Engineer: The target is a restriction endonuclease from Halobacteria, or possibly one domain of it: MGEFADAVAVRLRDALAERQPNLDWETEYRIGRTPVDVVGASDDLFVAVELEWRRADPADNTAKLFRHLAEGGFAASDEICVCQVFTGYYDLQSGGVSSKRENAEFVGSVAEDAFDRFRYRPVRFDLTPPKRGGERPEGWRTRADETADEIASLL

The starting design is a 66-residue minibinder: QLSKEKIKEYIKVAFEMLEDLQDIKEEFKKDFGDSEEYEIIVVKVDFAQAMVLKFLKLLREELRRQ

Structure prediction before any mutation:
């Protein structure tokens, strides 16, 4: 999973840089001790993109990120956008999303209500994560580019 | 009567509680690995996290009323 997750993050960074060249895009950016998969930054906007492959508690990861962003240190950040990107792991066959994703979206919405200048955007990565040692899903590059399109449209 | 500022303070505390509970699970995994002891602790911490999420629901509803 690590190599593929890294490849997706790099693809997503490059695709976002093409679509939003006014932002400086990086992978594996650290906010305090919390790593963020992809970050885009300018004087006006800070974008944090978190890929949720199959994490058991995505809501807790999101709460940690928002606490760090709300408490500190980003002087002159005018707007902050957190894009939480969920793979198909969180999709239910019944046609909804798992409670794990629902909880994460709830935490994001609470942060949006409670903190000025914060936007939360849940985004679907239309891909089922491969099992450990499995092959990369066919068309993953196209799916990553489509995800970048959606993220860029929300900025 | 609760002010918006006080409600936001409680929301911030609830976020800290979620972070602390997650840190506890990670620290116990480091100490016990995938042991039966760790699984027992995880179940209890999951209940605590669920209660914090319920508290957040009440706080958000109160924030929206203000």
């Amino acid at each position: 999973m690590g190599e593929f997750a890294d490849a997706v993050a790099v693809r997503l960074r490059d695709a976002l840089a093409e679509r939003q060249p006014n932002l400086d895009w990086e992978t594996e950016y650290r906010i305090g001790r919390t790593p963020v998969d992809v970050v885009g930054a300018s004087d006006d906007l800070f974008v944090a993109v978190e890929l949720e492959w199959r994490r058991a508690d995505p809501a807790d990861n999101t709460a940690k990120l928002f606490r760090h962003l709300a408490e500190g240190g980003f002087a002159a950040s005018d707007e902050i956008c957190v894009c939480q990107v969920f793979t198909g792991y969180y999709d239910l066959q019944s046609g909804g999303v798992s409670s794990k994703r629902e909880n994460a979206e709830f935490v994001g919405s609470v942060a949006e209500d409670a903190f000025d200048r914060f936007r939360y955007r849940p985004v679907r990565f239309d891909l089922t994560p491969p099992k450990r040692g499995g092959e990369r899903p066919e068309g993953w590059r196209t799916r990553a580019d489509e995800t970048a399109d959606e993220i860029a449209s929300l900025l | 009567q609760l002010s918006k500022e006080k409600i936001k303070e409680y929301i911030k505390v609830a976020f800290e509680m979620l972070e602390d509970l997650q840190d506890i699970k990670e620290e116990f995994k480091k100490d016990f690995g995938d042991s039966e002891e760790y699984e027992i602790i995880v179940v209890k911490v999951d209940f605590a996290q669920a209660m914090v999420l319920k508290f957040l629901k009440l706080l958000r509803e109160e924030l929206r009323r203000q």

What does the site look like?

Analyst: It is mostly helical. One target stretch runs from Asp60 to Glu71 and another from Asn103 to Ala114, while loops contribute Arg33, Arg55, Asp57, Phe115 and Asp116. The binder has two helices, and the model cannot place it on the target with confidence at the outset. All the structures and binding outcomes we discuss are computed, and none is measured.

Engineer: We compare each design with the best so far, which we call the template. What happens with Gln22Lys and Lys54Ala?

Analyst: Predicted binding is reduced. Position 22 is in the binder's first helix and 54 in its second. Neither this design nor the start has a reliable placement, so there are no contacts to explain the drop. The start remains the template.

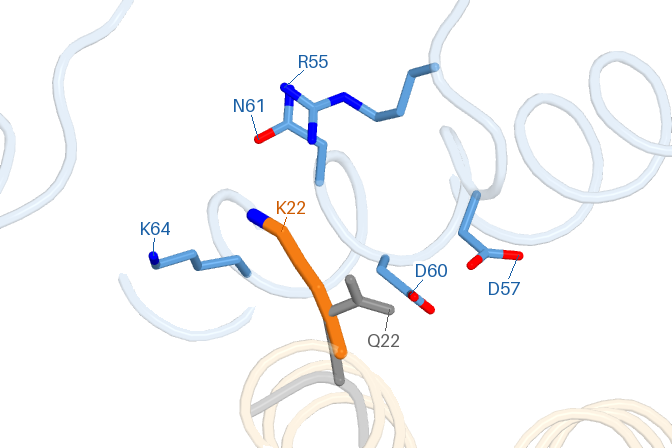
Gln22Lys near the target's Arg55, Asp57, Asp60, Asn61 and Lys64, with the old side chain in gray, the new one in orange and target residues in blue. These views use one predicted model apiece and draw its polar contacts as dashes; the text goes by what most predictions agree on, which may be fewer bonds.

Engineer: And Arg60Gln, in the second helix?

Analyst: Predicted binding is improved, and this design becomes the template. The binder now settles into a definite position, where Gln60 hydrogen-bonds to the target's Ser109 and Asp113 and rests against its Val110. Glutamine is shorter than arginine and can both donate and accept hydrogen bonds, which may suit this spot. The arginine version has no trustworthy contacts for comparison.

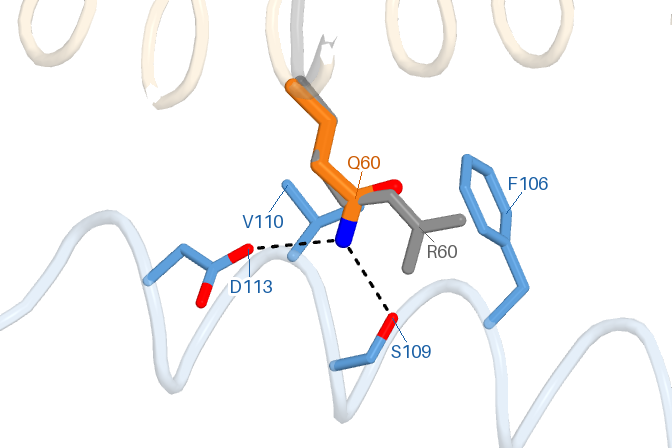
Arg60Gln with the target's Phe106, Ser109, Val110 and Asp113.

Engineer: What about Lys25Leu with Leu53Glu?

Analyst: Together they leave predicted binding greatly reduced, and the binder's placement becomes uncertain. In the template, Lys25 on the first helix forms a salt bridge with the target's Asp57, and Leu53 on the second lies against its Asn103 and Phe106. One mutation removes a paired charge and the other puts a charge beside an aromatic ring. Either could be responsible, and neither is kept.

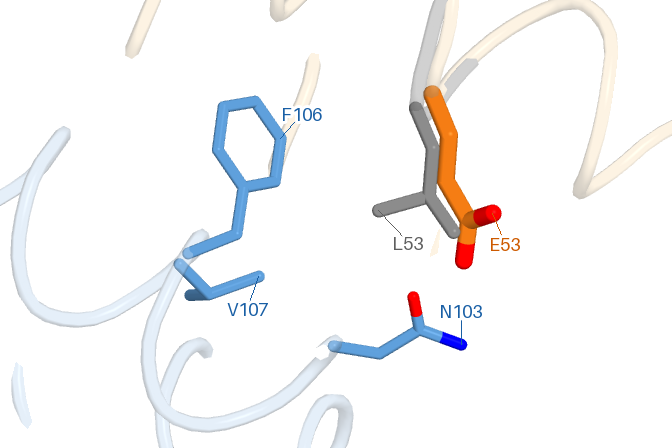
Leu53Glu, overlaid on the template's pose, with the target's Asn103, Phe106 and Val107.

Engineer: How do Leu63Arg and Arg64Lys fare?

Analyst: Predicted binding is sharply reduced, so the template stays. Both positions lie near the end of the second helix and meet the target's Asp113, Leu63 by packing and Arg64 through a salt bridge. With the mutations, the model no longer finds a dependable arrangement. Positive charge near that aspartate is apparently not enough, though the pair does not show which mutation matters more.

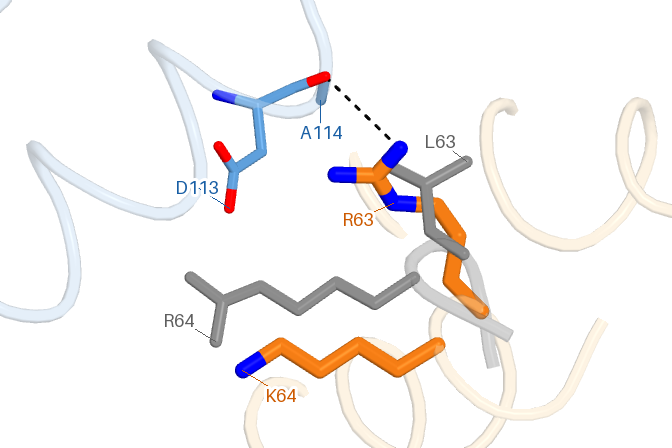
Leu63Arg and Arg64Lys with the target's Asp113 and Ala114.

Engineer: What does Lys57Ala do?

Analyst: It brings a large reduction in predicted binding and is dropped. The binder's Lys57, on the second helix, leans on the target's Phe106. Lysine has a long hydrocarbon stem that can cover part of a ring, and alanine lacks that reach. Losing this cover may be why the binder has no clear placement afterward.

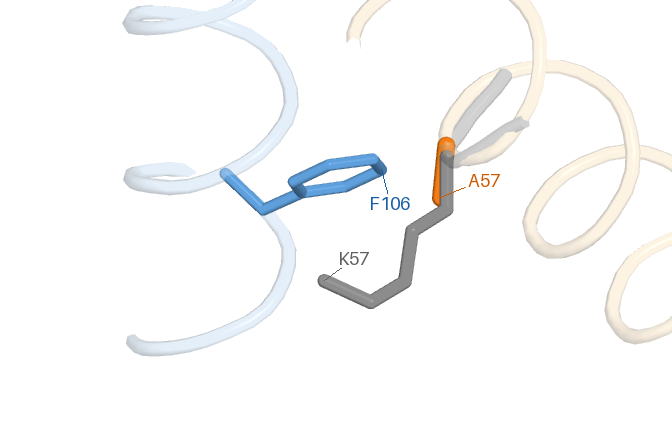
Lys57Ala, superimposed on the template's pose, with the target's Phe106.

Engineer: What comes of Glu16Arg with Gln49Arg?

Analyst: Predicted binding is improved, and both mutations enter the template. On the second helix, Gln49 hydrogen-bonds to the target's Asp60, whereas Arg49 lies against both Asp57 and Asp60 and forms salt bridges with them. On the first helix, Arg16 touches the target's Arg67 as Glu16 does, but brings like charges together. The binder's Lys8 also loses a salt bridge to the target's Asp116. Arg49 looks the likelier source of the gain, but neither mutation is tested alone.

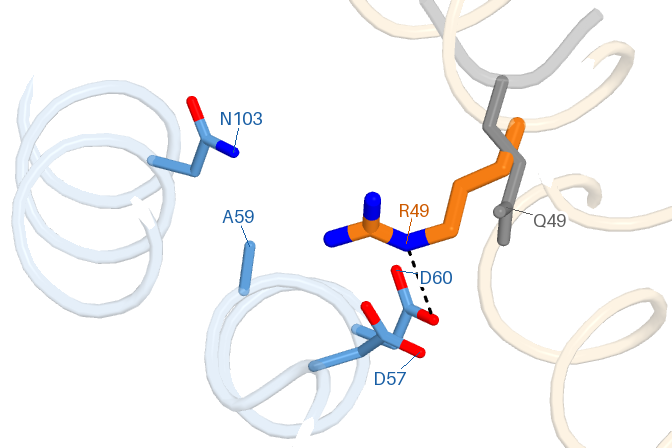
Gln49Arg with the target's Asp57, Ala59, Asp60 and Asn103.

Engineer: And Ile11Met, in the first helix?

Analyst: Here predicted binding is reduced, and Ile11 stays. Both side chains touch the target's Val110 and Ala114, so the visible differences lie elsewhere. The binder's Phe15 trades the target's Phe66 for Phe115, its Arg16 leaves Arg67, and its Lys25 loses the salt bridge to Asp57, while its Asp23 gains one with the target's Lys64. The longer, more flexible methionine may shift how the helix sits.

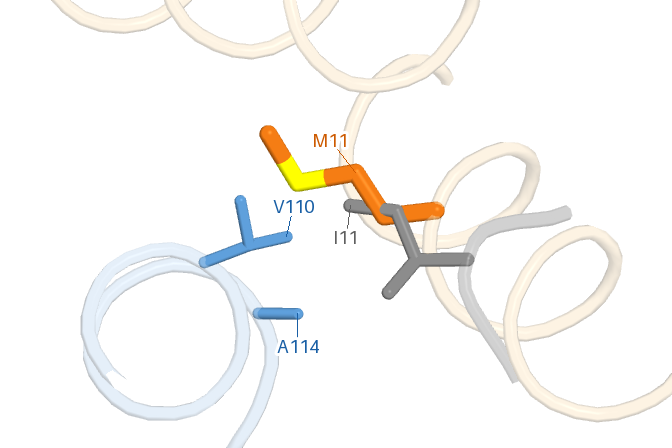
Ile11Met with the target's Val110 and Ala114.

Engineer: What about Leu53Glu by itself?

Analyst: Predicted binding is greatly reduced, and the template is retained. Leu53 sits against the target's Phe106, and with glutamate there the model cannot settle on a placement. A carboxylate probably pays too much for leaving water to lie beside that ring. This mutation could account for the earlier paired result, which leaves the effect of Lys25Leu unknown.

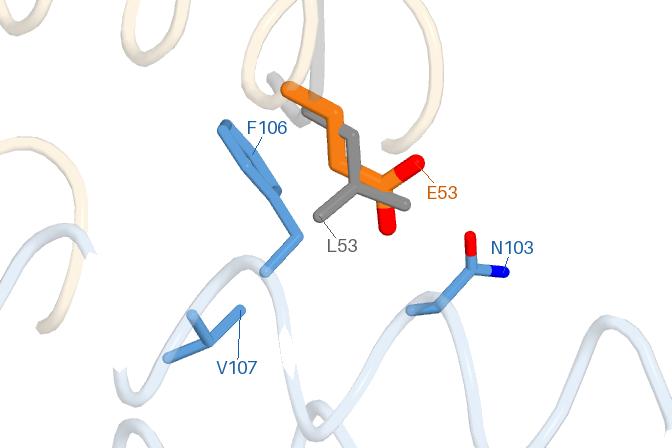
Leu53Glu with the target's Asn103, Phe106 and Val107.

Engineer: How does Leu56Ile with Arg64Tyr turn out?

Analyst: The pair leaves predicted binding much reduced and is not carried forward. In the template's second helix, Leu56 contacts the target's Phe106 and Arg64 pairs with its Asp113. The new design has no reliable position on the target. Isoleucine branches closer to the backbone and may fit the ring less well, and tyrosine cannot form a salt bridge. Both designs that replace Arg64 fare poorly, but each carries another mutation.

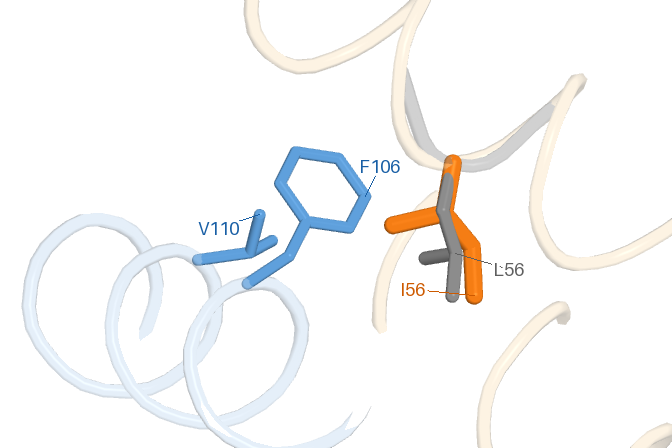
Leu56Ile with the target's Phe106 and Val110.

Engineer: What happens with Lys8Ile, in the first helix?

Analyst: Predicted binding is improved, making this the template. Lys8 touches the target's Ala114, while Ile8 reaches Phe115 as well. A nonpolar side chain plausibly suits that methyl group and ring better, especially as the lysine has already lost its salt bridge. Elsewhere, the binder's Leu18 gains contact with the target's Asp60, and its Leu53 with Asn103.

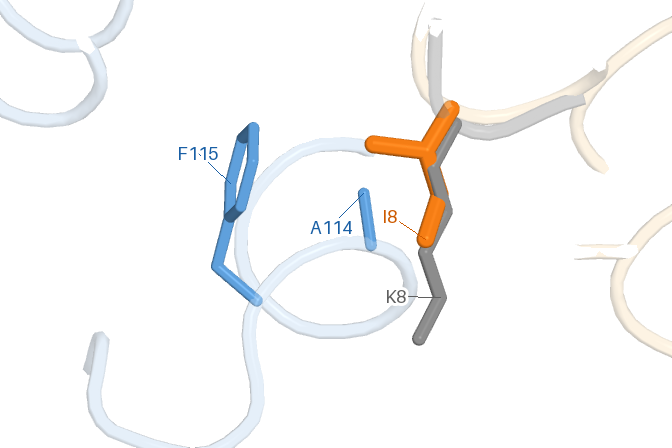
Lys8Ile with the target's Ala114 and Phe115.

Engineer: And Lys4Arg with Val42Ser?

Analyst: With these, predicted binding is improved, and both are kept. Lys4, near the start of the first helix, makes no lasting contact, but Arg4 hydrogen-bonds to the backbone of the target's Asp113. Position 42, in the second helix, has no consistent contact as valine or serine. Arginine's longer reach and extra hydrogen-bond donors could explain the gain, though a contribution from Ser42 cannot be excluded.

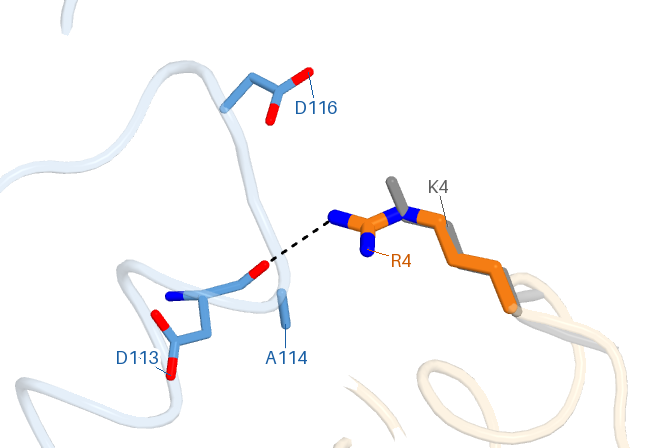
Lys4Arg with the target's Asp113, Ala114 and Asp116.

Engineer: What is the effect of Lys12Ala?

Analyst: Predicted binding is reduced, so Lys12 remains. From the first helix it lies against the target's Phe115, and alanine does not maintain that contact. As at binder position 57, the lysine's long stem seems useful for covering a ring.

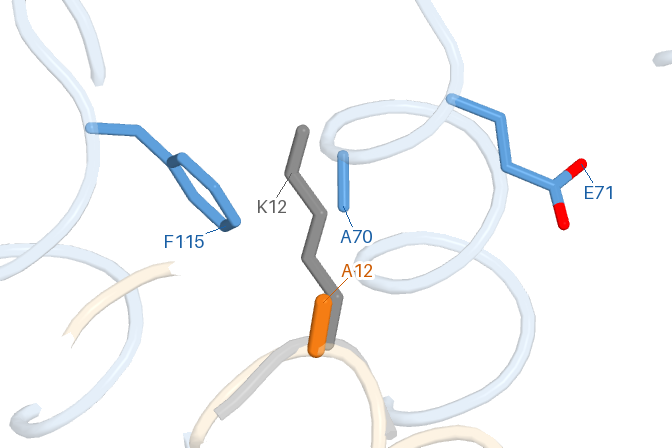
Lys12Ala with the target's Ala70, Glu71 and Phe115.

Engineer: How about Leu53Arg?

Analyst: There is a steep reduction in predicted binding, and the leucine stays. Arg53 still touches the target's Asn103 but gives up Phe106. The binder's Leu18 also comes away from the target's Asp60, and its Glu26 loses a salt bridge to the target's Arg55. Since both charges fare badly at 53, the position probably needs a nonpolar side chain against that ring.

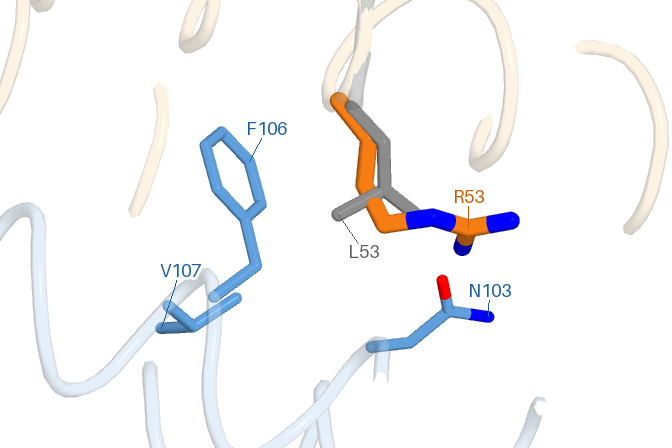
Leu53Arg with the target's Asn103, Phe106 and Val107.

Engineer: What does Phe28Tyr do, late in the first helix?

Analyst: Predicted binding is strongly reduced, and the template stands. Neither ring has a steady contact with the target, so local contacts do not explain it. Further off, the binder's Arg4 loses its hydrogen bond to the target's Asp113, and its Ile8 leaves Ala114 and Phe115. New contacts join the binder's Ile11, Lys12 and Gln22 to the target's Phe66, Ala70 and Asp60, respectively. The added hydroxyl might disturb the binder's own packing and shift the helix.

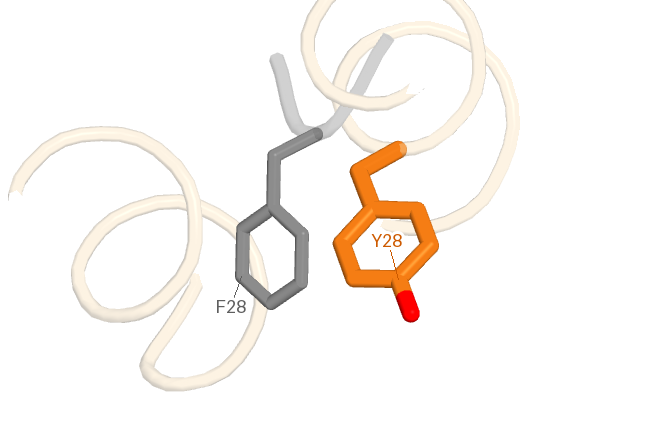
Phe28Tyr, with no target residue near enough to be drawn.

Engineer: And Ile41Val, in the second helix?

Analyst: Predicted binding is essentially unchanged, and the template keeps Ile41. Neither side chain engages the target consistently, and trimming a methyl group there appears to be tolerated. The binder's Arg4 gains a salt bridge to the target's Asp116, with no clear benefit.

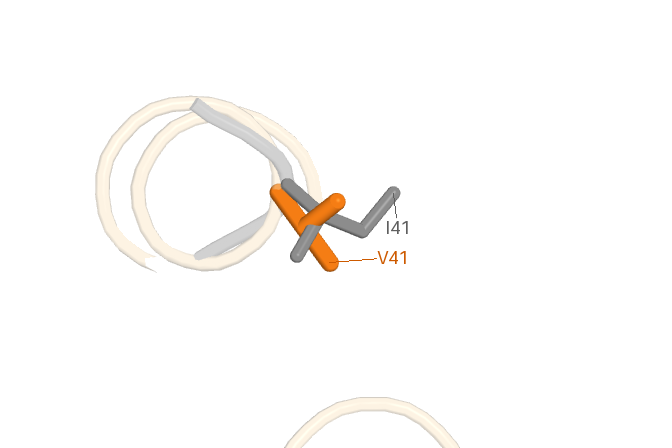
Ile41Val, with no target residue within drawing range.

Engineer: What about Asp46Leu?

Analyst: Predicted binding is reduced, so Asp46 is retained. This second-helix residue sits near the target's Asp57, and leucine removes the like-charge pairing without making a stable contact of its own. Meanwhile, the binder's Leu18 leaves the target's Asp60, its Glu19 loses a hydrogen bond to His68, and its Glu26 loses the salt bridge to Arg55. The aspartate may help position nearby binder side chains, but that is only an inference.

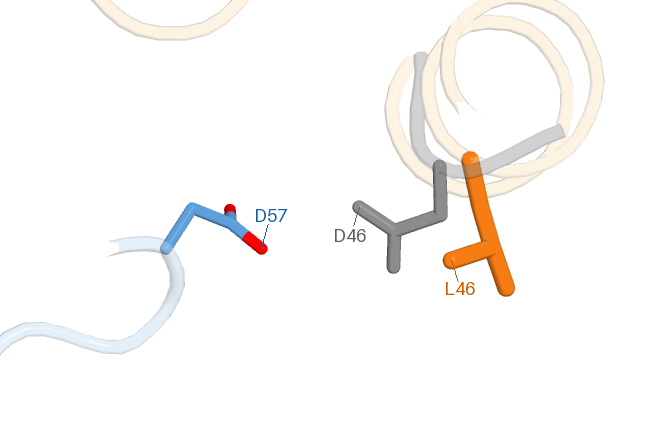
Asp46Leu with the target's Asp57.

Engineer: Which design is best overall?

Analyst: The one carrying Lys4Arg, Lys8Ile, Glu16Arg, Val42Ser, Gln49Arg and Arg60Gln. Its predicted binding is greatly improved over the start, and the model is confident of its interface. Its sequence is: QLSREKIIEYIKVAFRMLEDLQDIKEEFKKDFGDSEEYEIISVKVDFARAMVLKFLKLLQEELRRQ

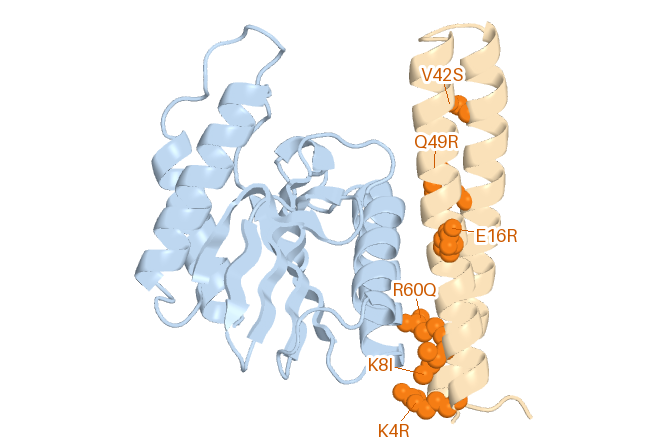
The whole final complex, with the target in pale blue, the binder in pale orange and side chains that differ from the start as orange spheres.

Engineer: So what does this target want from a binder?

Analyst: The predictions favor cover for its nonpolar surfaces. The binder's Leu53, Leu56 and Lys57 gather around the target's Phe106, and its Ile8 and Lys12 meet Phe115. Binder Ile11 lies on the target's Val110, while binder Phe15, never mutated, spans Ala63, Phe66, Val107, Val110 and Ala111. These positions suit nonpolar side chains or, at 12 and 57, a long lysine stem.

They also favor matched polar partners around that core. The binder's Gln60 hydrogen-bonds to the target's Ser109 and Asp113, with Arg4, Leu63 and Arg64 also meeting Asp113. Binder Arg49 pairs with the target's Asp57 and Asp60, and binder Lys25 with Asp57. The binder's Glu19 pairs with the target's Arg33 and Arg67, and its Glu26 with Arg55. Among these polar residues, only Gln60 is supported by a single mutation.

The predictions argue against a charge at binder position 53, alanine at 12 or 57, methionine at 11 and arginine at 60. They also disfavor tyrosine at 28 and leucine at 46, so neither distance from the target nor an apparent charge clash makes a residue safe to replace.